Designing a nanobody against TusB

The target was TusB, a subunit of a bacterial sulfurtransferase complex. The site combined a beta strand and its adjoining loop with neighbouring helices, offering backbone hydrogen bonds, a hydrophobic patch and scattered charges.

Target sequence: MEKKMFIMLTKSPYGCEEGKIRISNALAGDVVVFAQDSVYAATNPPGELAELVKSKMSEGIKFYASGPDCMARGVEPKFGIKQIDYPEMVDLIMECQLSY

Starting nanobody: DVQLVESGGGLVQPGGSLRLSCAASGRTFSIFLSGWFRQAPGKAREFVVAIFWNGVTHDAVSLEGRFTISRDNAKNTVYLQINSLRPEDTAVYYCASLLPDPDGGYVVSNEGEYWGQGTLVTVSS

Folding the sequences together gives this model.
């Protein structure tokens, strides 16, 4: 029985490969949240990352962006990525924990 | 890594109040989210209330605002204030924290979950 993963990225992947690796390893039903500086990757990702995100969305990985972090930076995510607030983030964490 | 130790549980009467503490040690300045959960005998663990690193809180709507989380960063301690206690609040209360991966600090995931051992609250009816 595989626990669903909650994965929140906090730094831009433009100088850090850890975020791309975690997205690449995600499985269907996993949740990825772009938070803090990583919201820039949800608005203007490098082409390789953009293709990876689209591919993973089609595989059933769920992507979200922190609404507060987007607002603070004056950006809006692309690819149909939904902005969420803190209550929604807690709900997602709980869903992944309870999927066991 | 962090270690979490809950305290403050005990026997209380209905209508009373109780404050639980969760003392943290280790990578405490990296904590992204701290929360309180509870588990009554034979029941699933349920969410009570959480506090984010920036001080934003979120509580379970079903608890009618009777549960309040607060944090003292100088003491690395998170508190749960429980008011207007009812017999159905009897449970083991757990503190949990969510931290970024230690290697890079760039990813926060449920692999970075840390749990205390729990403290029992009994509300006699």
């Amino acid at each position: 029985m595989e626990k669903k993963m909650f994965i929140m990225l906090t730094k831009s992947p433009y100088g850090c490969e850890e975020g791309k690796i975690r997205i690449s390893n995600a499985l269907a039903g996993d949740v990825v949240v772009f938070a803090q500086d990583s919201v820039y990757a949800a608005t203007n990702p490098p082409g390789e990352l953009a293709e990876l995100v689209k591919s993973k969305m089609s595989e059933g990985i769920k992507f979200y962006a922190s609404g507060p972090d987007c607002m603070a930076r004056g950006v809006e995510p692309k690819f149909g990525i939904k902005q969420i607030d803190y209550p929604e983030m807690v709900d997602l964490i709980m869903e992944c924990q309870l999927s066991y | 890594d962090v270690q979490l130790v809950e305290s403050g549980g005990g026997l209380v009467q209905p209508g009373g109040s109780l404050r639980l503490s969760c003392a943290a040690s280790g990578r405490t300045f990296s904590i992204f989210l701290s929360g309180w959960f509870r588990q009554a005998p034979g029941k699933a663990r349920e969410f009570v209330v959480a506090i984010f690193w920036n001080g934003v809180t979120h509580d379970a709507v079903s608890l009618e605002g009777r549960f309040t989380i607060s944090r003292d960063n100088a003491k690395n301690t998170v508190y749960l204030q429980i008011n207007s206690l009812r017999p159905e609040d009897t449970a083991v209360y757990y503190c949990a924290s969510l931290l970024p991966d230690p290697d890079g600090g760039y990813v926060v995931s449920n692999e970075g979950e840390y749990w205390g051992q729990g403290t029992l609250v009994t509300v006699s009816s």

Residues were numbered sequentially along each chain, without an antibody scheme. All structures were predicted, and every binding outcome was computed from them rather than measured.

In the starting model, the nanobody's CDR3 loop paired with the backbone of target Phe6, Met8 and Thr10. CDR2 and the framework covered target Tyr86, Pro87, Val90 and Met94, while CDR1 bridged strand and helix. Each mutant was built on the current lead and compared with it, and only improvements were carried forward.

G105D added an acid in CDR3, where glycine had only grazed target Thr10. The mutant scored level with the current lead. Asp105 formed backbone hydrogen bonds with Thr10 and a salt bridge with target Lys11, but these plausible contacts brought no net gain.

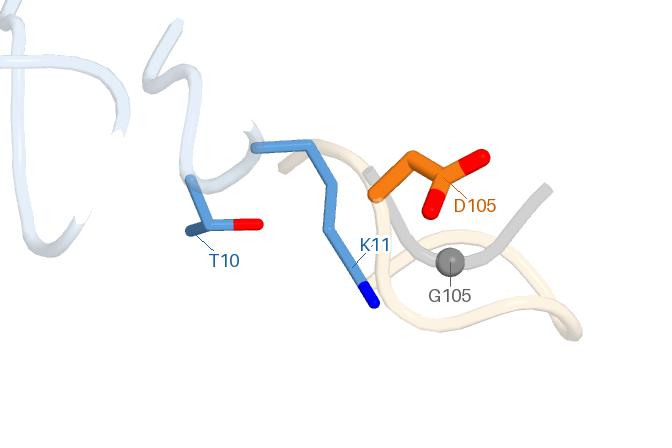
G105D near target Thr10 and Lys11, with the old residue gray, the new one orange and target residues blue. Only one of the repeated predictions is pictured each time, with dashes for its possible hydrogen bonds; the text follows the consensus of the predictions, so the two can differ.

F32M replaced the CDR1 ring that rested against target Met8 and Met89. Predicted binding was essentially unchanged. Met32 found no stable contact, but binder Trp53 reached target Met8 and Gln36, and binder Leu98 reached target Phe6, perhaps compensating.

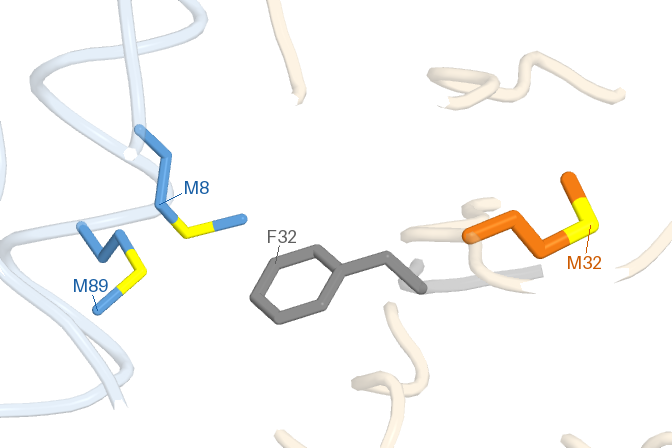
F32M beside target Met8 and Met89.

V108F enlarged a CDR3 valine that lay against target Met8 and paired with its backbone. The mutant scored below the current lead. Phe108 instead touched target Phe6, Ile93 and Gln97, and binder Tyr106 lost contact with target Glu18. The ring was probably too bulky to preserve the strand pairing.

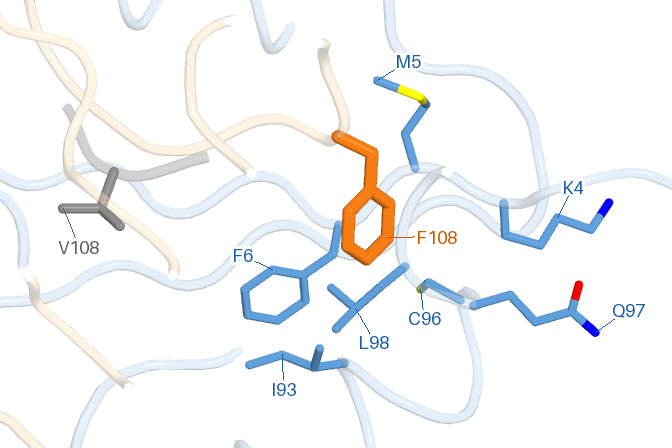
V108F near target Phe6, Ile93 and Gln97, with the old binder overlaid on the new pose.

N110T altered a CDR3 asparagine that touched target Met5 and hydrogen-bonded to the backbone of Lys4 and Phe6. It was expected neither to help nor to hurt. Thr110 traded those contacts for one with target Gln97, and the contacts did not explain why this cost so little.

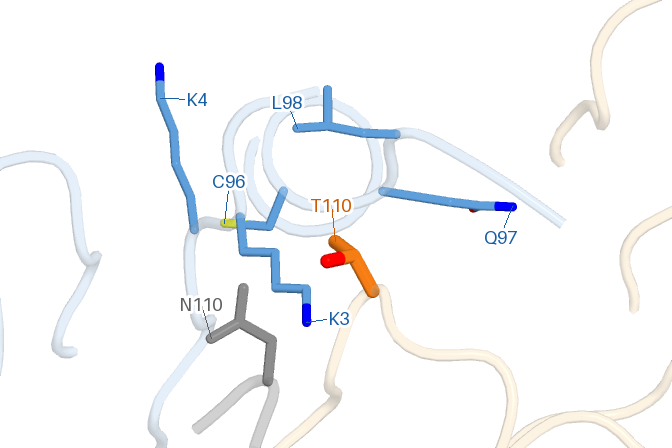
N110T near target Lys4 and Gln97, with the old binder overlaid on the new pose.

E113Q neutralized a CDR3 glutamate that formed a salt bridge with target Lys3. The mutant scored about the same as the current lead. Gln113 merely brushed target Gln97, suggesting that the bridge had contributed little.

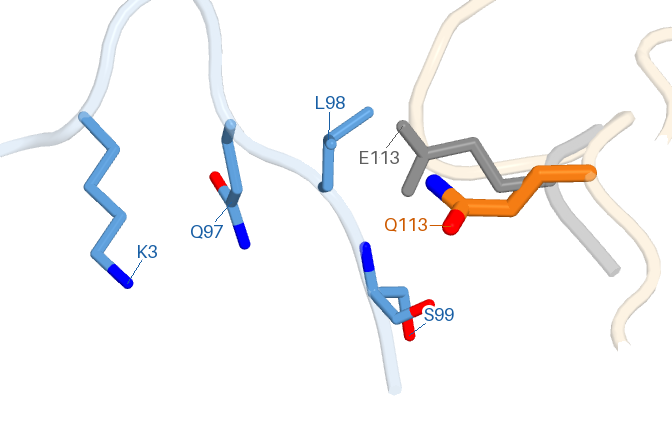
E113Q with target Lys3 and Gln97.

F52Y added a hydroxyl to the CDR2 ring lying against target Tyr86 and Val90. Predicted binding was weaker. The complex could not be modelled reliably, though a polar group may have been unwelcome on this hydrophobic surface.

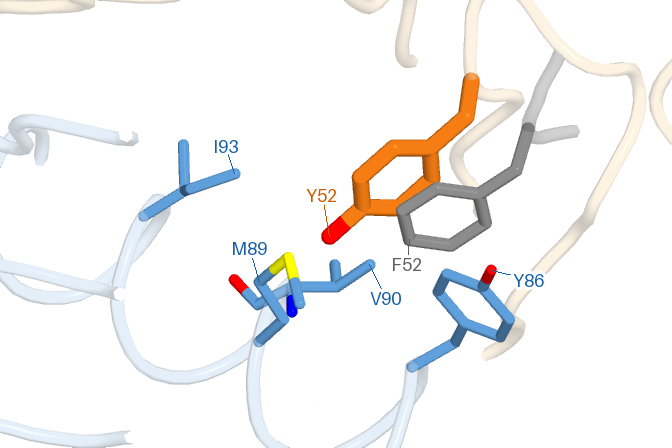
F52Y beside target Tyr86 and Val90.

L33N put an amide in place of a CDR1 leucine that lightly touched target Ile93. The mutant scored far below the current lead and had no dependable binding geometry. So faint a contact could not explain the loss; the leucine may have supported the nanobody's own structure.

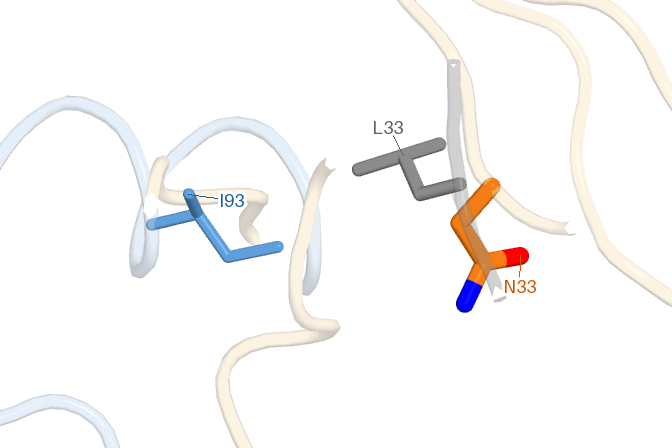
L33N near target Ile93, with the mutant superimposed on the earlier pose.

F52L exchanged the ring against target Tyr86 and Val90 for a smaller aliphatic side chain. Predicted binding was stronger, and this mutant became the current lead. Leu52 kept both contacts. Binder Leu33 now reached target Met94 and binder His58 hydrogen-bonded to target Asp91, although binder Asn54 lost its bond to Tyr86. A compact hydrophobe probably let the surrounding surface settle better.

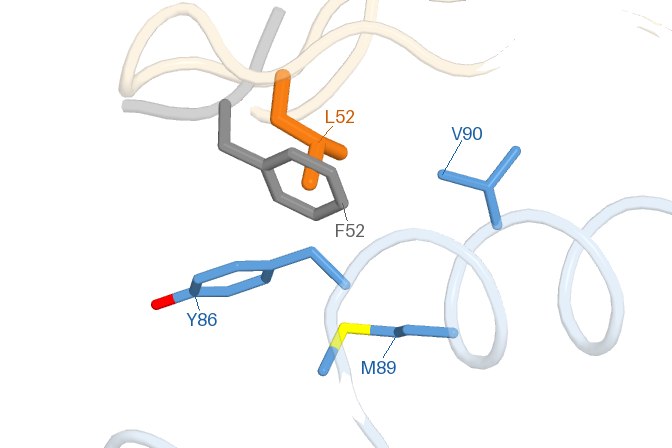
F52L beside target Tyr86, Met89 and Val90.

V107A trimmed a CDR3 valine that, with the loop shifted in the current lead, touched target Met8 and paired with its backbone. The substitution was expected to hurt. Ala107 only skimmed target Phe6 and Ile7, and binder Gly105 lost its backbone bond to target Thr10. The valine's bulk may have held the loop in register.

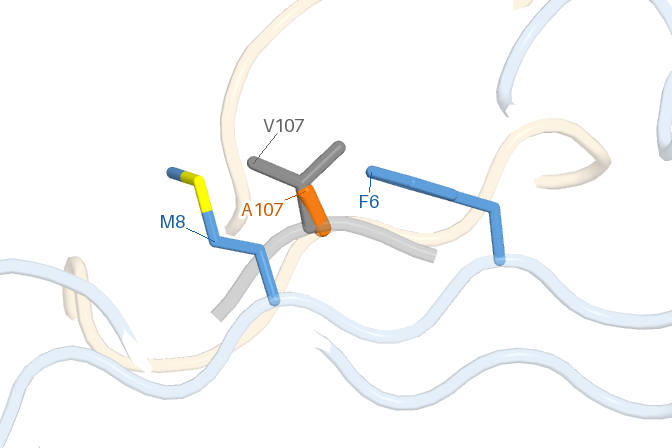
V107A near target Phe6 and Met8.

F32N placed a small polar residue where the CDR1 ring met target Met8 and Met89. Predicted binding was much weaker, and no trustworthy pose emerged. Since methionine had been tolerated earlier, the position seemed to need hydrophobic bulk more than aromaticity.

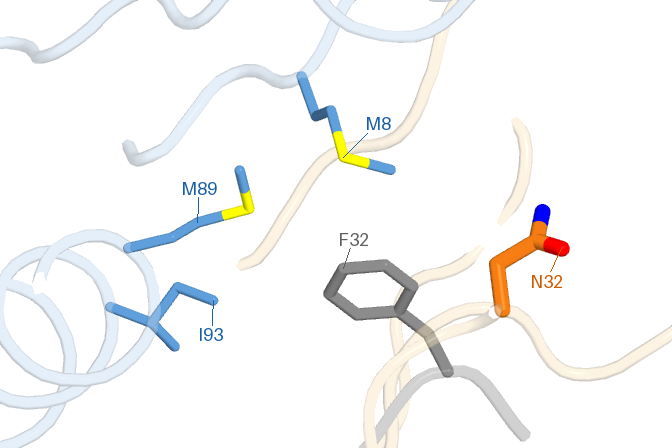
F32N with target Met8, Met89 and Ile93.

S109L replaced a CDR3 serine that hydrogen-bonded to the backbone of target Phe6 through both its side chain and its main chain. This mutant scored far below the current lead. Its placement was uncertain, but leucine lacked the hydroxyl and probably crowded the paired strands.

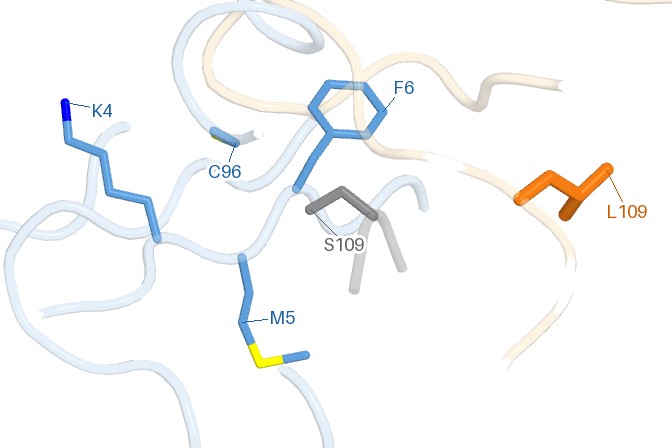
S109L near target Met5 and Phe6, with the mutant superimposed on the earlier pose.

Y106H changed a CDR3 tyrosine that touched target Leu9, Glu18 and Arg22 and hydrogen-bonded to the arginine. The mutant scored above the current lead and replaced it. His106 kept Leu9 and Glu18, added target Lys11 and bonded to the backbone of Thr10. The smaller polar ring apparently suited this target loop.

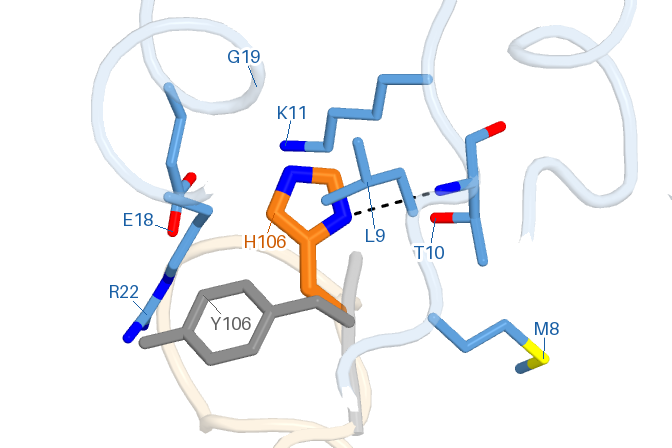
Y106H among target Leu9, Thr10, Lys11, Glu18 and Arg22.

H106D turned that histidine, with its contacts to target Leu9, Thr10, Lys11 and Glu18, into an acid. Predicted binding was stronger again, and the substitution was kept. Asp106 made a backbone hydrogen bond to Thr10 and a salt bridge with Lys11, while binder Val108 took back the pairing with target Met8 from Val107. Charge complementarity probably helped, though the neutral result of G105D suggested that a bridge to Lys11 alone was not enough.

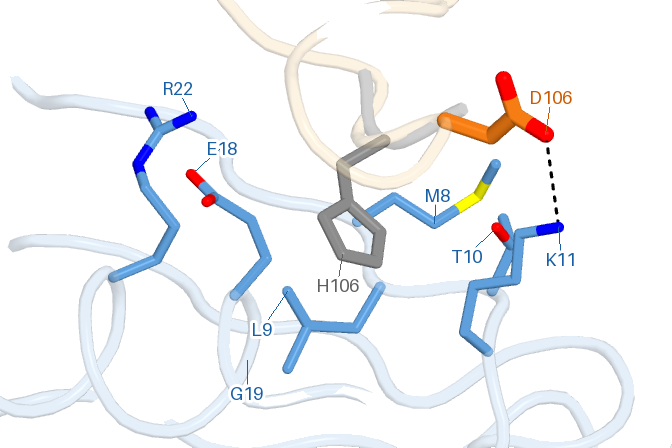
H106D among target Leu9, Thr10, Lys11 and Glu18.

V107A was tried on this background, where the valine rested against target Leu9 and Arg22. Once more it scored below the current lead. Ala107 made only glancing contacts, and Arg22 switched its salt bridge from binder Glu111 to Asp101. In both loop arrangements, alanine seemed too small.

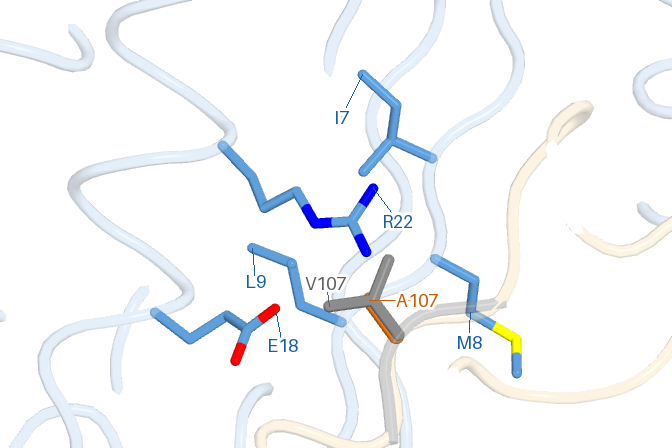
V107A near target Met8, Leu9 and Arg22.

E113T shortened and neutralized the CDR3 glutamate, which by then lay against target Leu98. It was expected to help and was carried forward. Thr113 touched and hydrogen-bonded to target Gln97. Binder Arg45 replaced Trp115 against target Leu98, and binder Asn110 gained target Cys96 and Tyr100. Because glutamine had made no difference, albeit on an earlier background, threonine's shape probably mattered beyond the loss of charge.

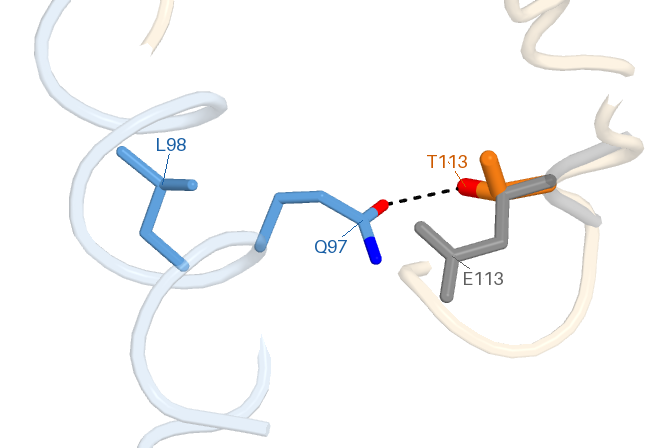
E113T beside target Gln97 and Leu98.

N110F put a ring where the asparagine touched target Met5, Phe6, Cys96 and Tyr100 and bonded to the Phe6 backbone. Predicted binding was weaker. Phe110 leaned on target Phe6 and Ile93 and made backbone bonds to Lys3 and Gln97, while binder Phe32 lost target Met89 and binder Arg45 lost target Leu98. Given the earlier tolerance of threonine, excess size was the likelier cause than the missing amide.

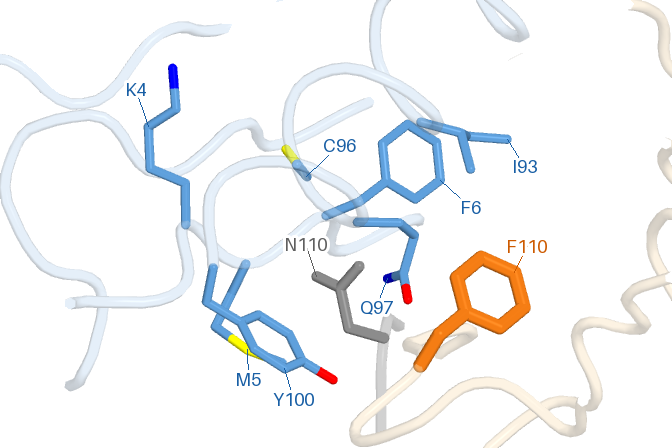
N110F among target Phe6, Ile93, Cys96 and Gln97.

The best design carried F52L, Y106D (reached through histidine) and E113T. It scored far above the starting nanobody, and its interface was predicted with confidence.

Final sequence: DVQLVESGGGLVQPGGSLRLSCAASGRTFSIFLSGWFRQAPGKAREFVVAILWNGVTHDAVSLEGRFTISRDNAKNTVYLQINSLRPEDTAVYYCASLLPDPDGGDVVSNEGTYWGQGTLVTVSS

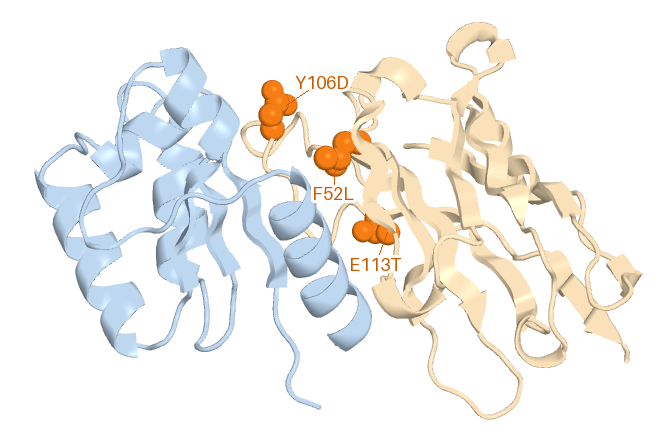
The final complex, with TusB pale blue, the nanobody pale orange and the substituted side chains as orange spheres.

Overall, the predictions favored a binder that paired with the target strand and covered the adjacent hydrophobic helix. Along the strand and its loop, they favored binder Asp106 facing target Lys11, valines at 107 and 108, and small polar residues at 109 and 110, with binder Glu111 opposite target Arg22. On the helix, they favored hydrophobic bulk at binder position 32 and leucines at 33 and 52, alongside framework Phe37 and Phe47. Binder His58 and Thr113 added hydrogen bonds to target Asp91 and Gln97. The substitutions expected to hurt, and so best avoided, were asparagine at 32 or 33, tyrosine at 52, alanine at 107 and bulky side chains at 108 through 110.